Reading the interface between a minibinder and a phage protein

The starting design is a 63-residue minibinder with three helices, set against a largely helical site on a phage protein.

Target sequence: MERNQEEIKQHEARVEKEKKRLDKVFKSIPDDKKRVAQGLIVQAARMRVLLDDAWLDIQEKGDYELFTQSENAPAYERERPIAKLFNSRDAAYQKIIMQLSKLLPEEIDVVVDKETGNLKSLLNGNK

Starting design: QLSIKELLRIRRFLVKTVRTYDGEDVDDDDVDIDAILEKILNNPDKYYPYVYLAKQIKKALKQ

Here is the predicted structure of the unmutated complex.
Amino acid sequence: MERNQEEIKQHEARVEKEKKRLDKVFKSIPDDKKRVAQGLIVQAARMRVLLDDAWLDIQEKGDYELFTQSENAPAYERERPIAKLFNSRDAAYQKIIMQLSKLLPEEIDVVVDKETGNLKSLLNGNK
Amino acid sequence: QLSIKELLRIRRFLVKTVRTYDGEDVDDDDVDIDAILEKILNNPDKYYPYVYLAKQIKKALKQ
Repeated sequence: MERNQEEIKQHEARVEKEKKRLDKVFKSIPDDKKRVAQGLIVQAARMRVLLDDAWLDIQEKGDYELFTQSENAPAYERERPIAKLFNSRDAAYQKIIMQLSKLLPEEIDVVVDKETGNLKSLLNGNK
Repeated sequence: QLSIKELLRIRRFLVKTVRTYDGEDVDDDDVDIDAILEKILNNPDKYYPYVYLAKQIKKALKQ
């Protein structure tokens, strides 16, 4: 599949938009971790755009297709290649997001305020 | 099973993510985790990459 110049520019613009959003999410990470975070942010942004395109294709055409191995065999349903790719890219994306989340600073100040506080109070930050 | 530290990091990530999609201040300290989780889970087309993490926090809150 060939991409024309306009499609390439549109794809790059979508990736850049997502990269900028992730930069805001992770702007507080320590300087010694910023180089690692930047690489993961770029990877996450690229995967997010690919996942969105695959998701739209799957919504439009489904995740299974009729496939004929030979002209003399009956067709059968198989998972489309784009659906397989979506599943593997989604798994990789989740790993990248978990890695990025581990680079965020710990929030120690919310743990001190409650002797018997429940998890909801901790997650709300002493609300 | 996630530790308290992991849950707090995931919470921080999910809050910042929802706020960046809403154009809000990323560093606002007024957090309502139930509202964040509900927004993610009720808008899966927008937030589908974060649904698993939201479910992990929701699971931990049931304990």

The binder's first helix runs past target Arg21, Val25 and Met98 and forms salt bridges with target Glu106 and Glu107. Its second helix meets target Asn124, and its third lies against target Arg48, Phe86 and Tyr93. All structures and outcomes here are computed, so experiments might show something different. Each mutant is built on and compared with the reference, the best design so far.

If the binder carried p.Phe13Ser + p.Tyr50Trp, would its binding get stronger?

Prediction: No, it would weaken. Binder Phe13 rests against target Val25, Phe26 and Ile97, whereas serine hydrogen-bonds to target Ser101. The tryptophan reaches part of that hydrophobic patch but gives up tyrosine's hydrogen bonds to target Arg21 and Tyr93. Either loss could matter.

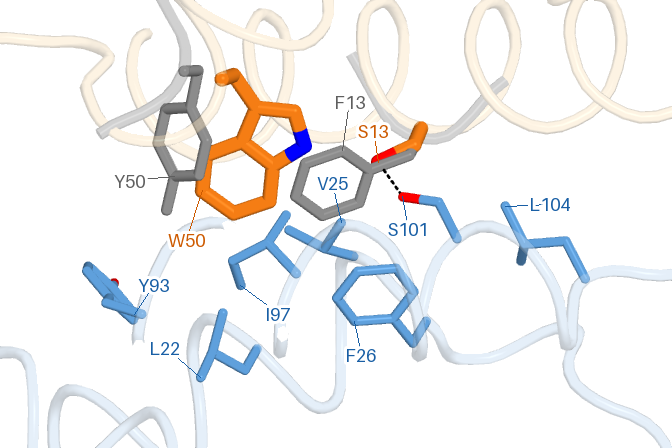
The changes p.Phe13Ser + p.Tyr50Trp near target Phe26, Ile97 and Ser101, with old side chains gray, new ones orange and target residues blue. In every panel, a dashed line is a polar contact in that particular model; a bond that most other predictions lack is treated as absent in the text.

Does p.Tyr48Lys + p.Pro49Ile show enhanced affinity over the reference?

Prediction: No, diminished. In the third helix, isoleucine keeps proline's contacts and adds target Leu51. Lysine meets target Trp55 but loses tyrosine's contacts with target Leu51, Asp52 and Phe86, perhaps because a charged tip suits this partly hydrophobic surface poorly.

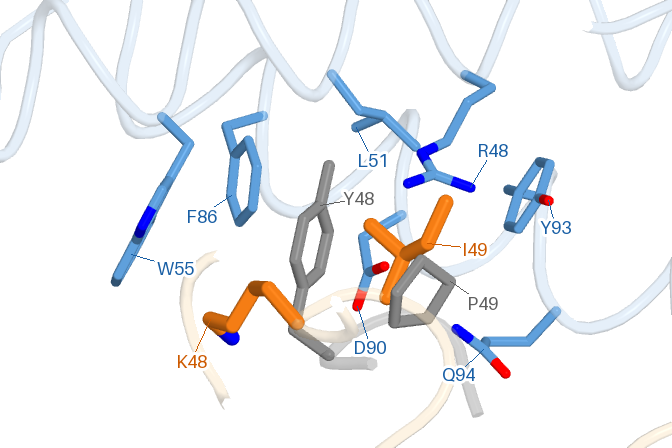
The changes p.Tyr48Lys + p.Pro49Ile near target Leu51, Trp55 and Tyr93.

How would p.Leu7Met + p.Tyr50Asn change the interaction?

Prediction: It would weaken it greatly. In the reference, binder Leu7 touches target Leu119, and binder Tyr50 hydrogen-bonds to target Arg21 and Tyr93. Asparagine may be too short to span those partners, but the mutant cannot be placed reliably enough to tell.

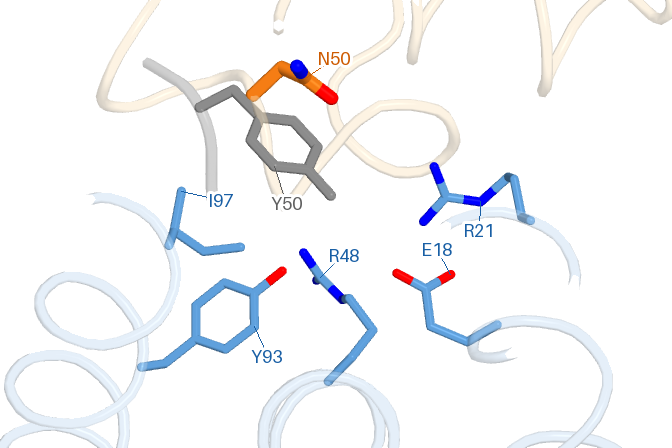
The change p.Tyr50Asn near target Arg21 and Tyr93.

If p.Arg12Lys + p.Tyr52Pro were the only differences, would binding remain the same?

Prediction: No, it would increase, and both changes carry forward. Lysine preserves arginine's salt bridge to target Glu107 and hydrogen bond to the backbone of target Pro105. Proline grazes target Gln94, where tyrosine has no lasting contact. Binder Val31 gains a backbone hydrogen bond with target Asn124, but the changed residues' own contacts hardly explain the gain.

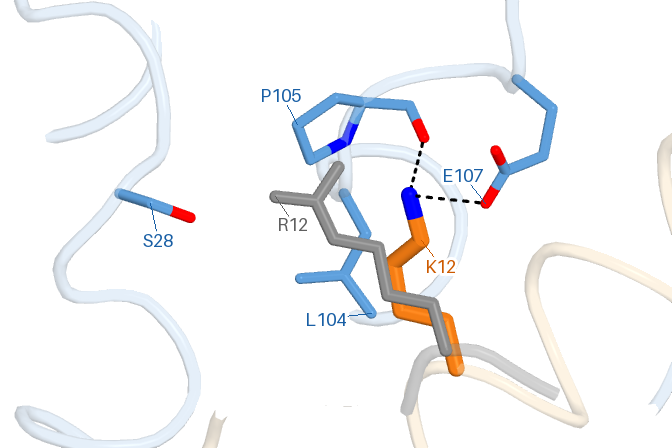
The change p.Arg12Lys near target Pro105 and Glu107.

Is p.Ile4Leu + p.Tyr48Leu an improvement over the reference?

Prediction: Yes, an improvement, and it becomes the reference. Binder Leu4 settles against target Val112, Leu119 and Leu122, a patch that isoleucine only skims. Binder Leu48 stays on target Trp55 and Phe86 while shedding tyrosine's hydrogen bonds to target Leu51 and Asp52. Those bonds appear dispensable, though either change could supply the gain.

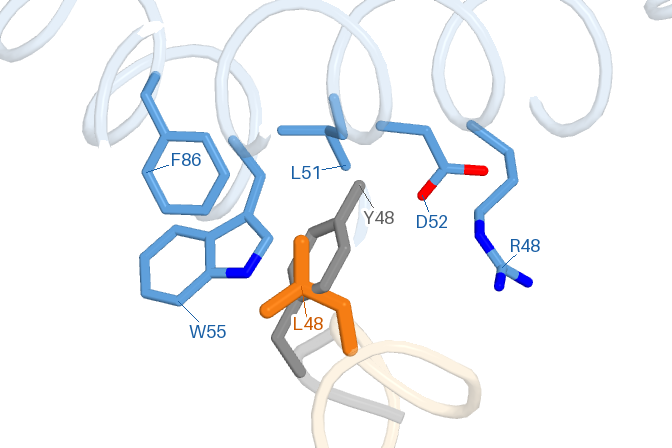
The change p.Tyr48Leu near target Asp52, Trp55 and Phe86.

Could p.Val31Leu + p.Gln63Ala boost binding?

Prediction: No, it likely reduces binding sharply. The loop leucine sits closer against target Asn124 than valine does, and the terminal alanine drops a faint contact with target Lys120. These small differences do not explain the fall.

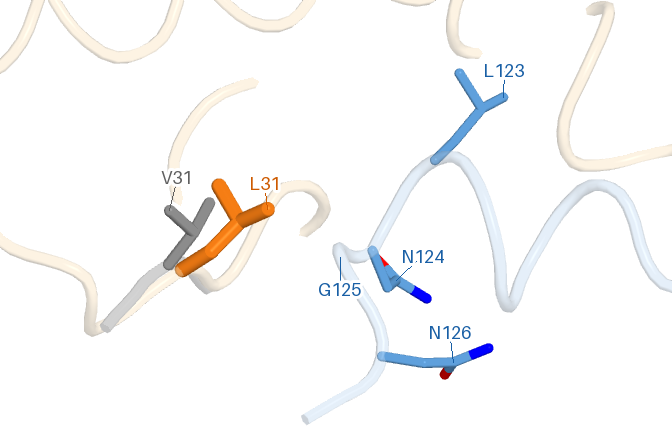
The change p.Val31Leu near target Asn124 and Asn126.

If the binder carried p.Thr17Leu, would its binding get stronger?

Prediction: Yes, it would, and the change is kept. Threonine in the first helix scarcely reaches target Arg21 and Val25, while leucine lies against both. The longer, nonpolar side chain probably covers the valine and the arginine's hydrocarbon stem better, outweighing hydrogen bonds lost by binder Tyr21 and Tyr50.

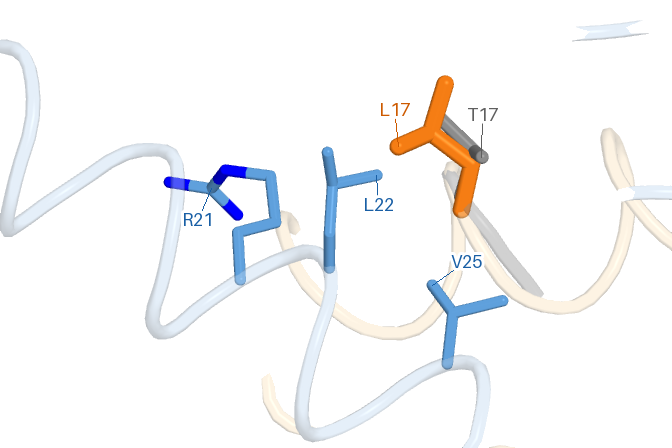
The change p.Thr17Leu near target Arg21, Leu22 and Val25.

Does p.Pro49Tyr show enhanced affinity over the reference?

Prediction: No, comparable, so proline stays. Tyrosine retains the contacts with target Arg48, Tyr93 and Gln94 and adds target Leu51, Asp52 and Phe86. Losses elsewhere, including the salt bridge from binder Asp25 to target Lys27, may cancel the benefit.

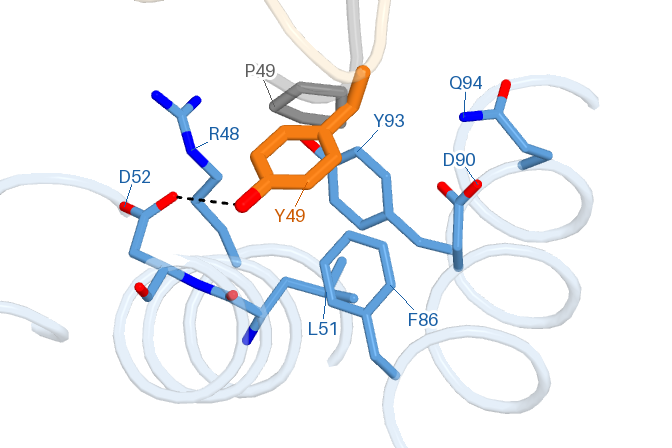
The change p.Pro49Tyr near target Asp52, Phe86 and Tyr93.

How would p.Phe13Leu + p.Tyr47Glu change the interaction?

Prediction: It would weaken it severely. Binder Phe13 covers target Leu22, Val25, Phe26 and Ile97, while binder Tyr47 only brushes target Arg48. Leucine may underfill the hydrophobic patch, but with no trustworthy placement for the mutant, the glutamate could also be responsible.

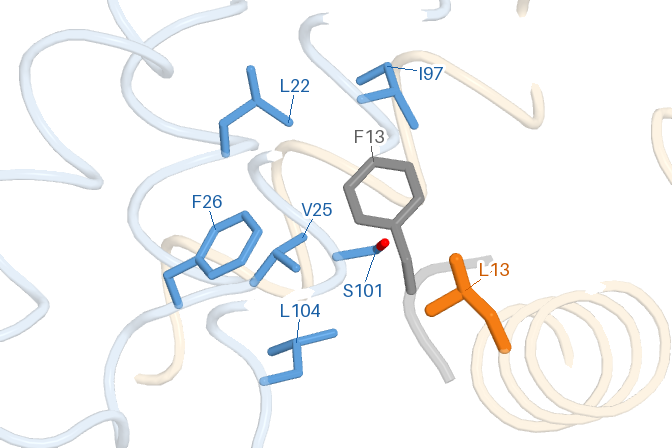
The change p.Phe13Leu, laid onto the reference's pose, near target Val25, Phe26 and Ile97.

If p.Tyr21Glu + p.Tyr47Trp were the only differences, would binding remain the same?

Prediction: No, it would decrease greatly. Glutamate replaces tyrosine's packing against target Arg21 with a salt bridge, and binder position 47 swaps a glancing contact with target Arg48 for one with Arg21. A salt bridge competing with water may be a poor substitute for an aromatic ring.

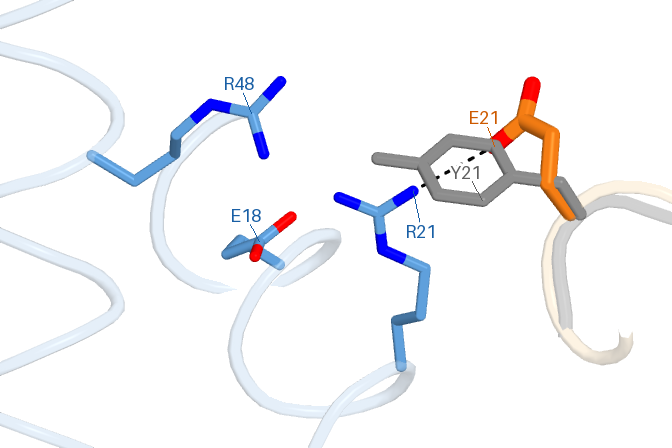
The change p.Tyr21Glu near target Glu18, Arg21 and Arg48.

Is p.Leu4Val + p.Val26Tyr an improvement over the reference?

Prediction: No, it is a large step backward. Binder Leu4 and Val26 touch target Leu119 and Lys27, respectively. Neither replacement holds a contact, and the binder shifts, possibly because its loop accommodates the bulky tyrosine poorly.

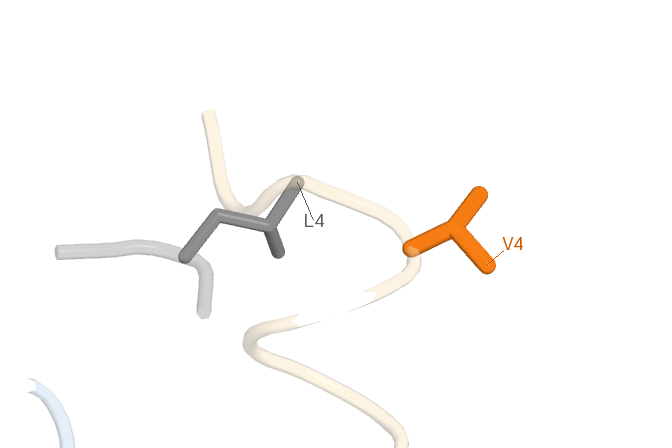
The change p.Leu4Val, with the reference laid onto the mutant's pose.

Could p.Arg11Asn + p.Leu48Val boost binding?

Prediction: No, it likely reduces binding steeply. Binder Arg11 hydrogen-bonds to the backbone of target Leu123 and Asn124, but the shorter asparagine reaches only the first. Valine still meets target Trp55 and Phe86, which points toward the arginine's loss without proving it the cause.

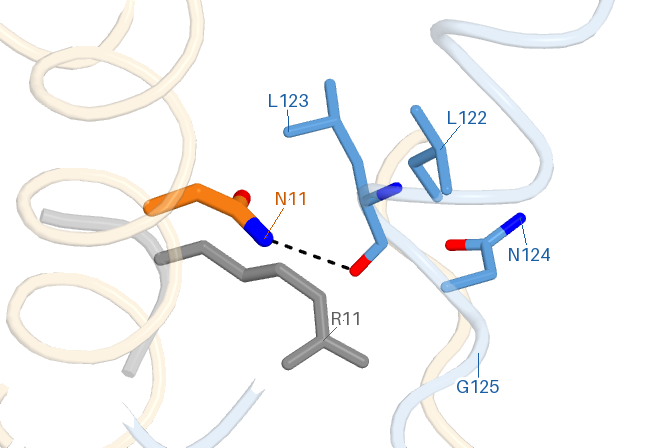
The change p.Arg11Asn near target Leu123 and Asn124.

If the binder carried p.Arg11Lys + p.Ile33Glu, would its binding get stronger?

Prediction: No, it would become far weaker. Lysine keeps the charge but loses arginine's bonds to the target backbone, glutamate loses isoleucine's contact with target Asn124, and the binder moves. Arginine's branched array of hydrogen-bond donors may matter more here than charge alone.

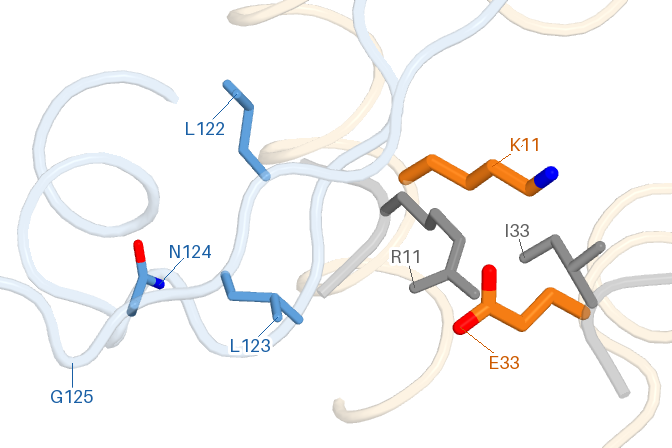
The changes p.Arg11Lys + p.Ile33Glu near target Leu123 and Asn124.

Does p.Leu4Val + p.Leu8Arg show enhanced affinity over the reference?

Prediction: No, comparable, and neither change is kept. Arginine only skims target Leu122 and Leu123, where binder Leu8 sits snugly. Valine here reaches target Leu119 and Leu122, suggesting that it is not enough to explain the earlier fall with p.Val26Tyr.

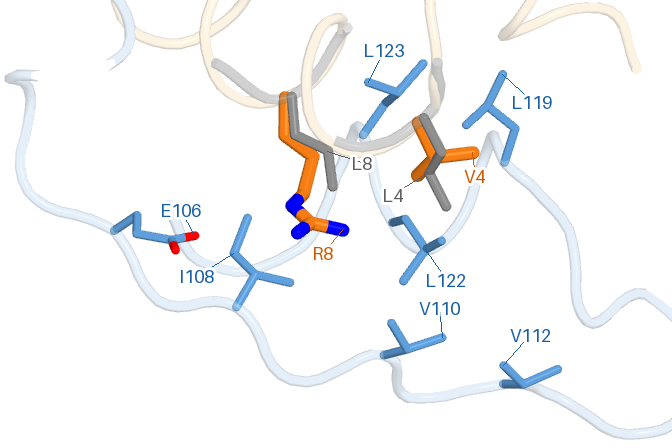
The changes p.Leu4Val + p.Leu8Arg near target Glu106, Leu119 and Leu122.

How would p.Ile33Val change the interaction?

Prediction: It would weaken it. Removing one methyl group from this second-helix residue ends its contact with target Asn124, and binder Leu8 also loses target Leu122 and Leu123. Isoleucine's extra reach seems to help seat this end of the target.

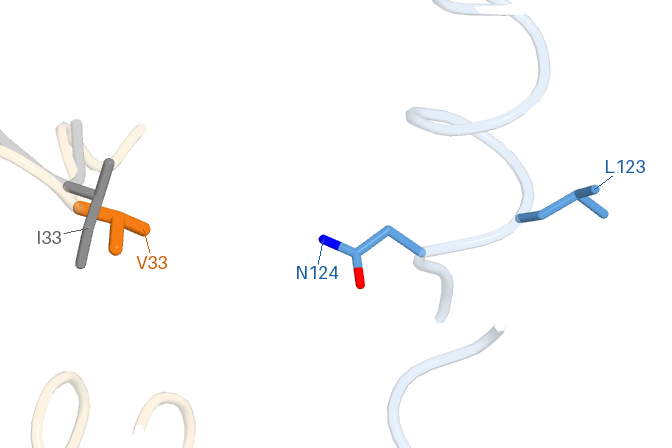
The change p.Ile33Val near target Leu123 and Asn124.

If p.Asp27Val + p.Ile33Ala were the only differences, would binding remain the same?

Prediction: No, it would decrease sharply. Valine cannot make the loop aspartate's hydrogen bond to target Ser28, alanine falls short of target Asn124, and the binder repositions. This fits a need for nonpolar bulk at binder position 33, though both changes may contribute.

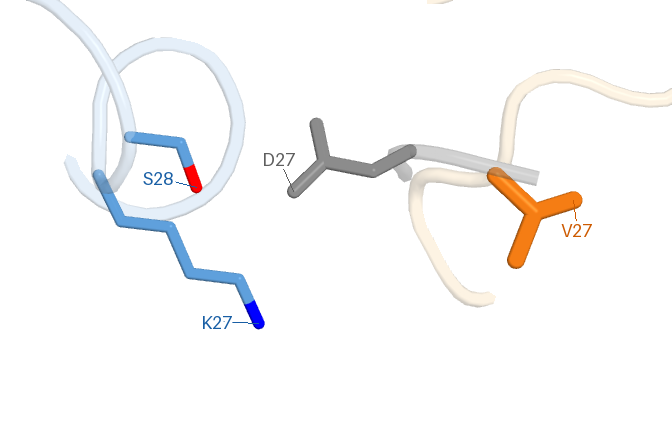
The change p.Asp27Val near target Lys27 and Ser28.

Is p.Leu53Phe + p.Ile57Val an improvement over the reference?

Prediction: No, it is a step backward. Phenylalanine presses against target Gln94, Ile97 and Met98, a surface leucine hardly reaches, while valine loses a light touch on target Leu123. Binder Leu4, Glu6 and Leu8 all lose contacts, so added bulk in the third helix may displace the first.

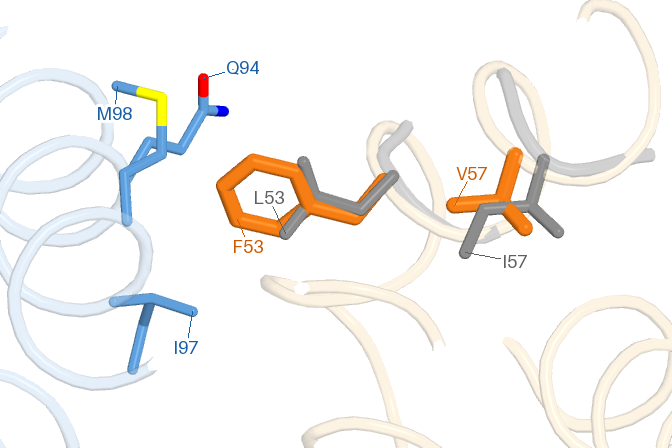
The changes p.Leu53Phe + p.Ile57Val near target Gln94, Ile97 and Met98, with the reference laid onto the mutant's pose.

The best design overall carries p.Ile4Leu + p.Arg12Lys + p.Thr17Leu + p.Tyr48Leu + p.Tyr52Pro. It is predicted to bind far better than the start, with a confidently modelled interface.

Final design: QLSLKELLRIRKFLVKLVRTYDGEDVDDDDVDIDAILEKILNNPDKYLPYVPLAKQIKKALKQ

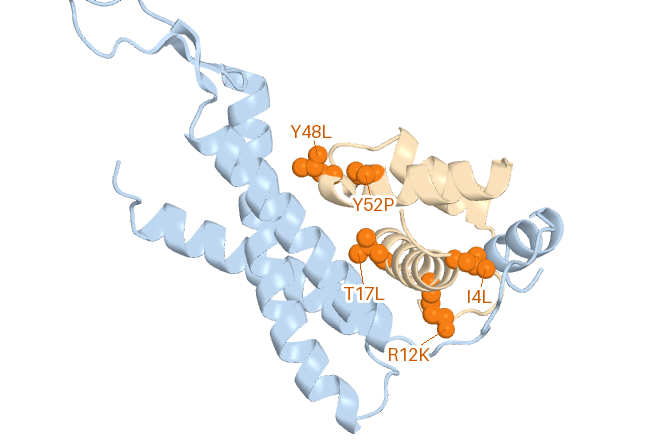
The whole final complex, with the target pale blue, the binder pale orange and side chains that differ from the start as orange spheres.

What does this target want from a binder? The predictions favor well-fitted hydrophobic side chains, most clearly binder Leu17 against target Arg21 and Val25, and binder Ile33 against target Asn124, each tested alone. Paired changes suggest keeping aromatic rings at binder positions 13, 21 and 50, with leucine at 4 for target Leu119 and at 48 for target Trp55 and Phe86. Among polar contacts, they favor binder Arg11 for the backbone of target Leu123 and Asn124, and accept lysine at binder position 12 opposite target Glu107.

The predictions argue against shortening binder Ile33 and, less directly, against shrinking binder Arg11, Phe13 or Tyr50, putting charges at binder positions 21, 33 or 48, or enlarging the binder's loop valines at 26 and 31. Extra contact from rings at binder positions 49 and 53 brings no predicted gain in these mutants, so a new contact is best weighed against what the rest of the interface gives up.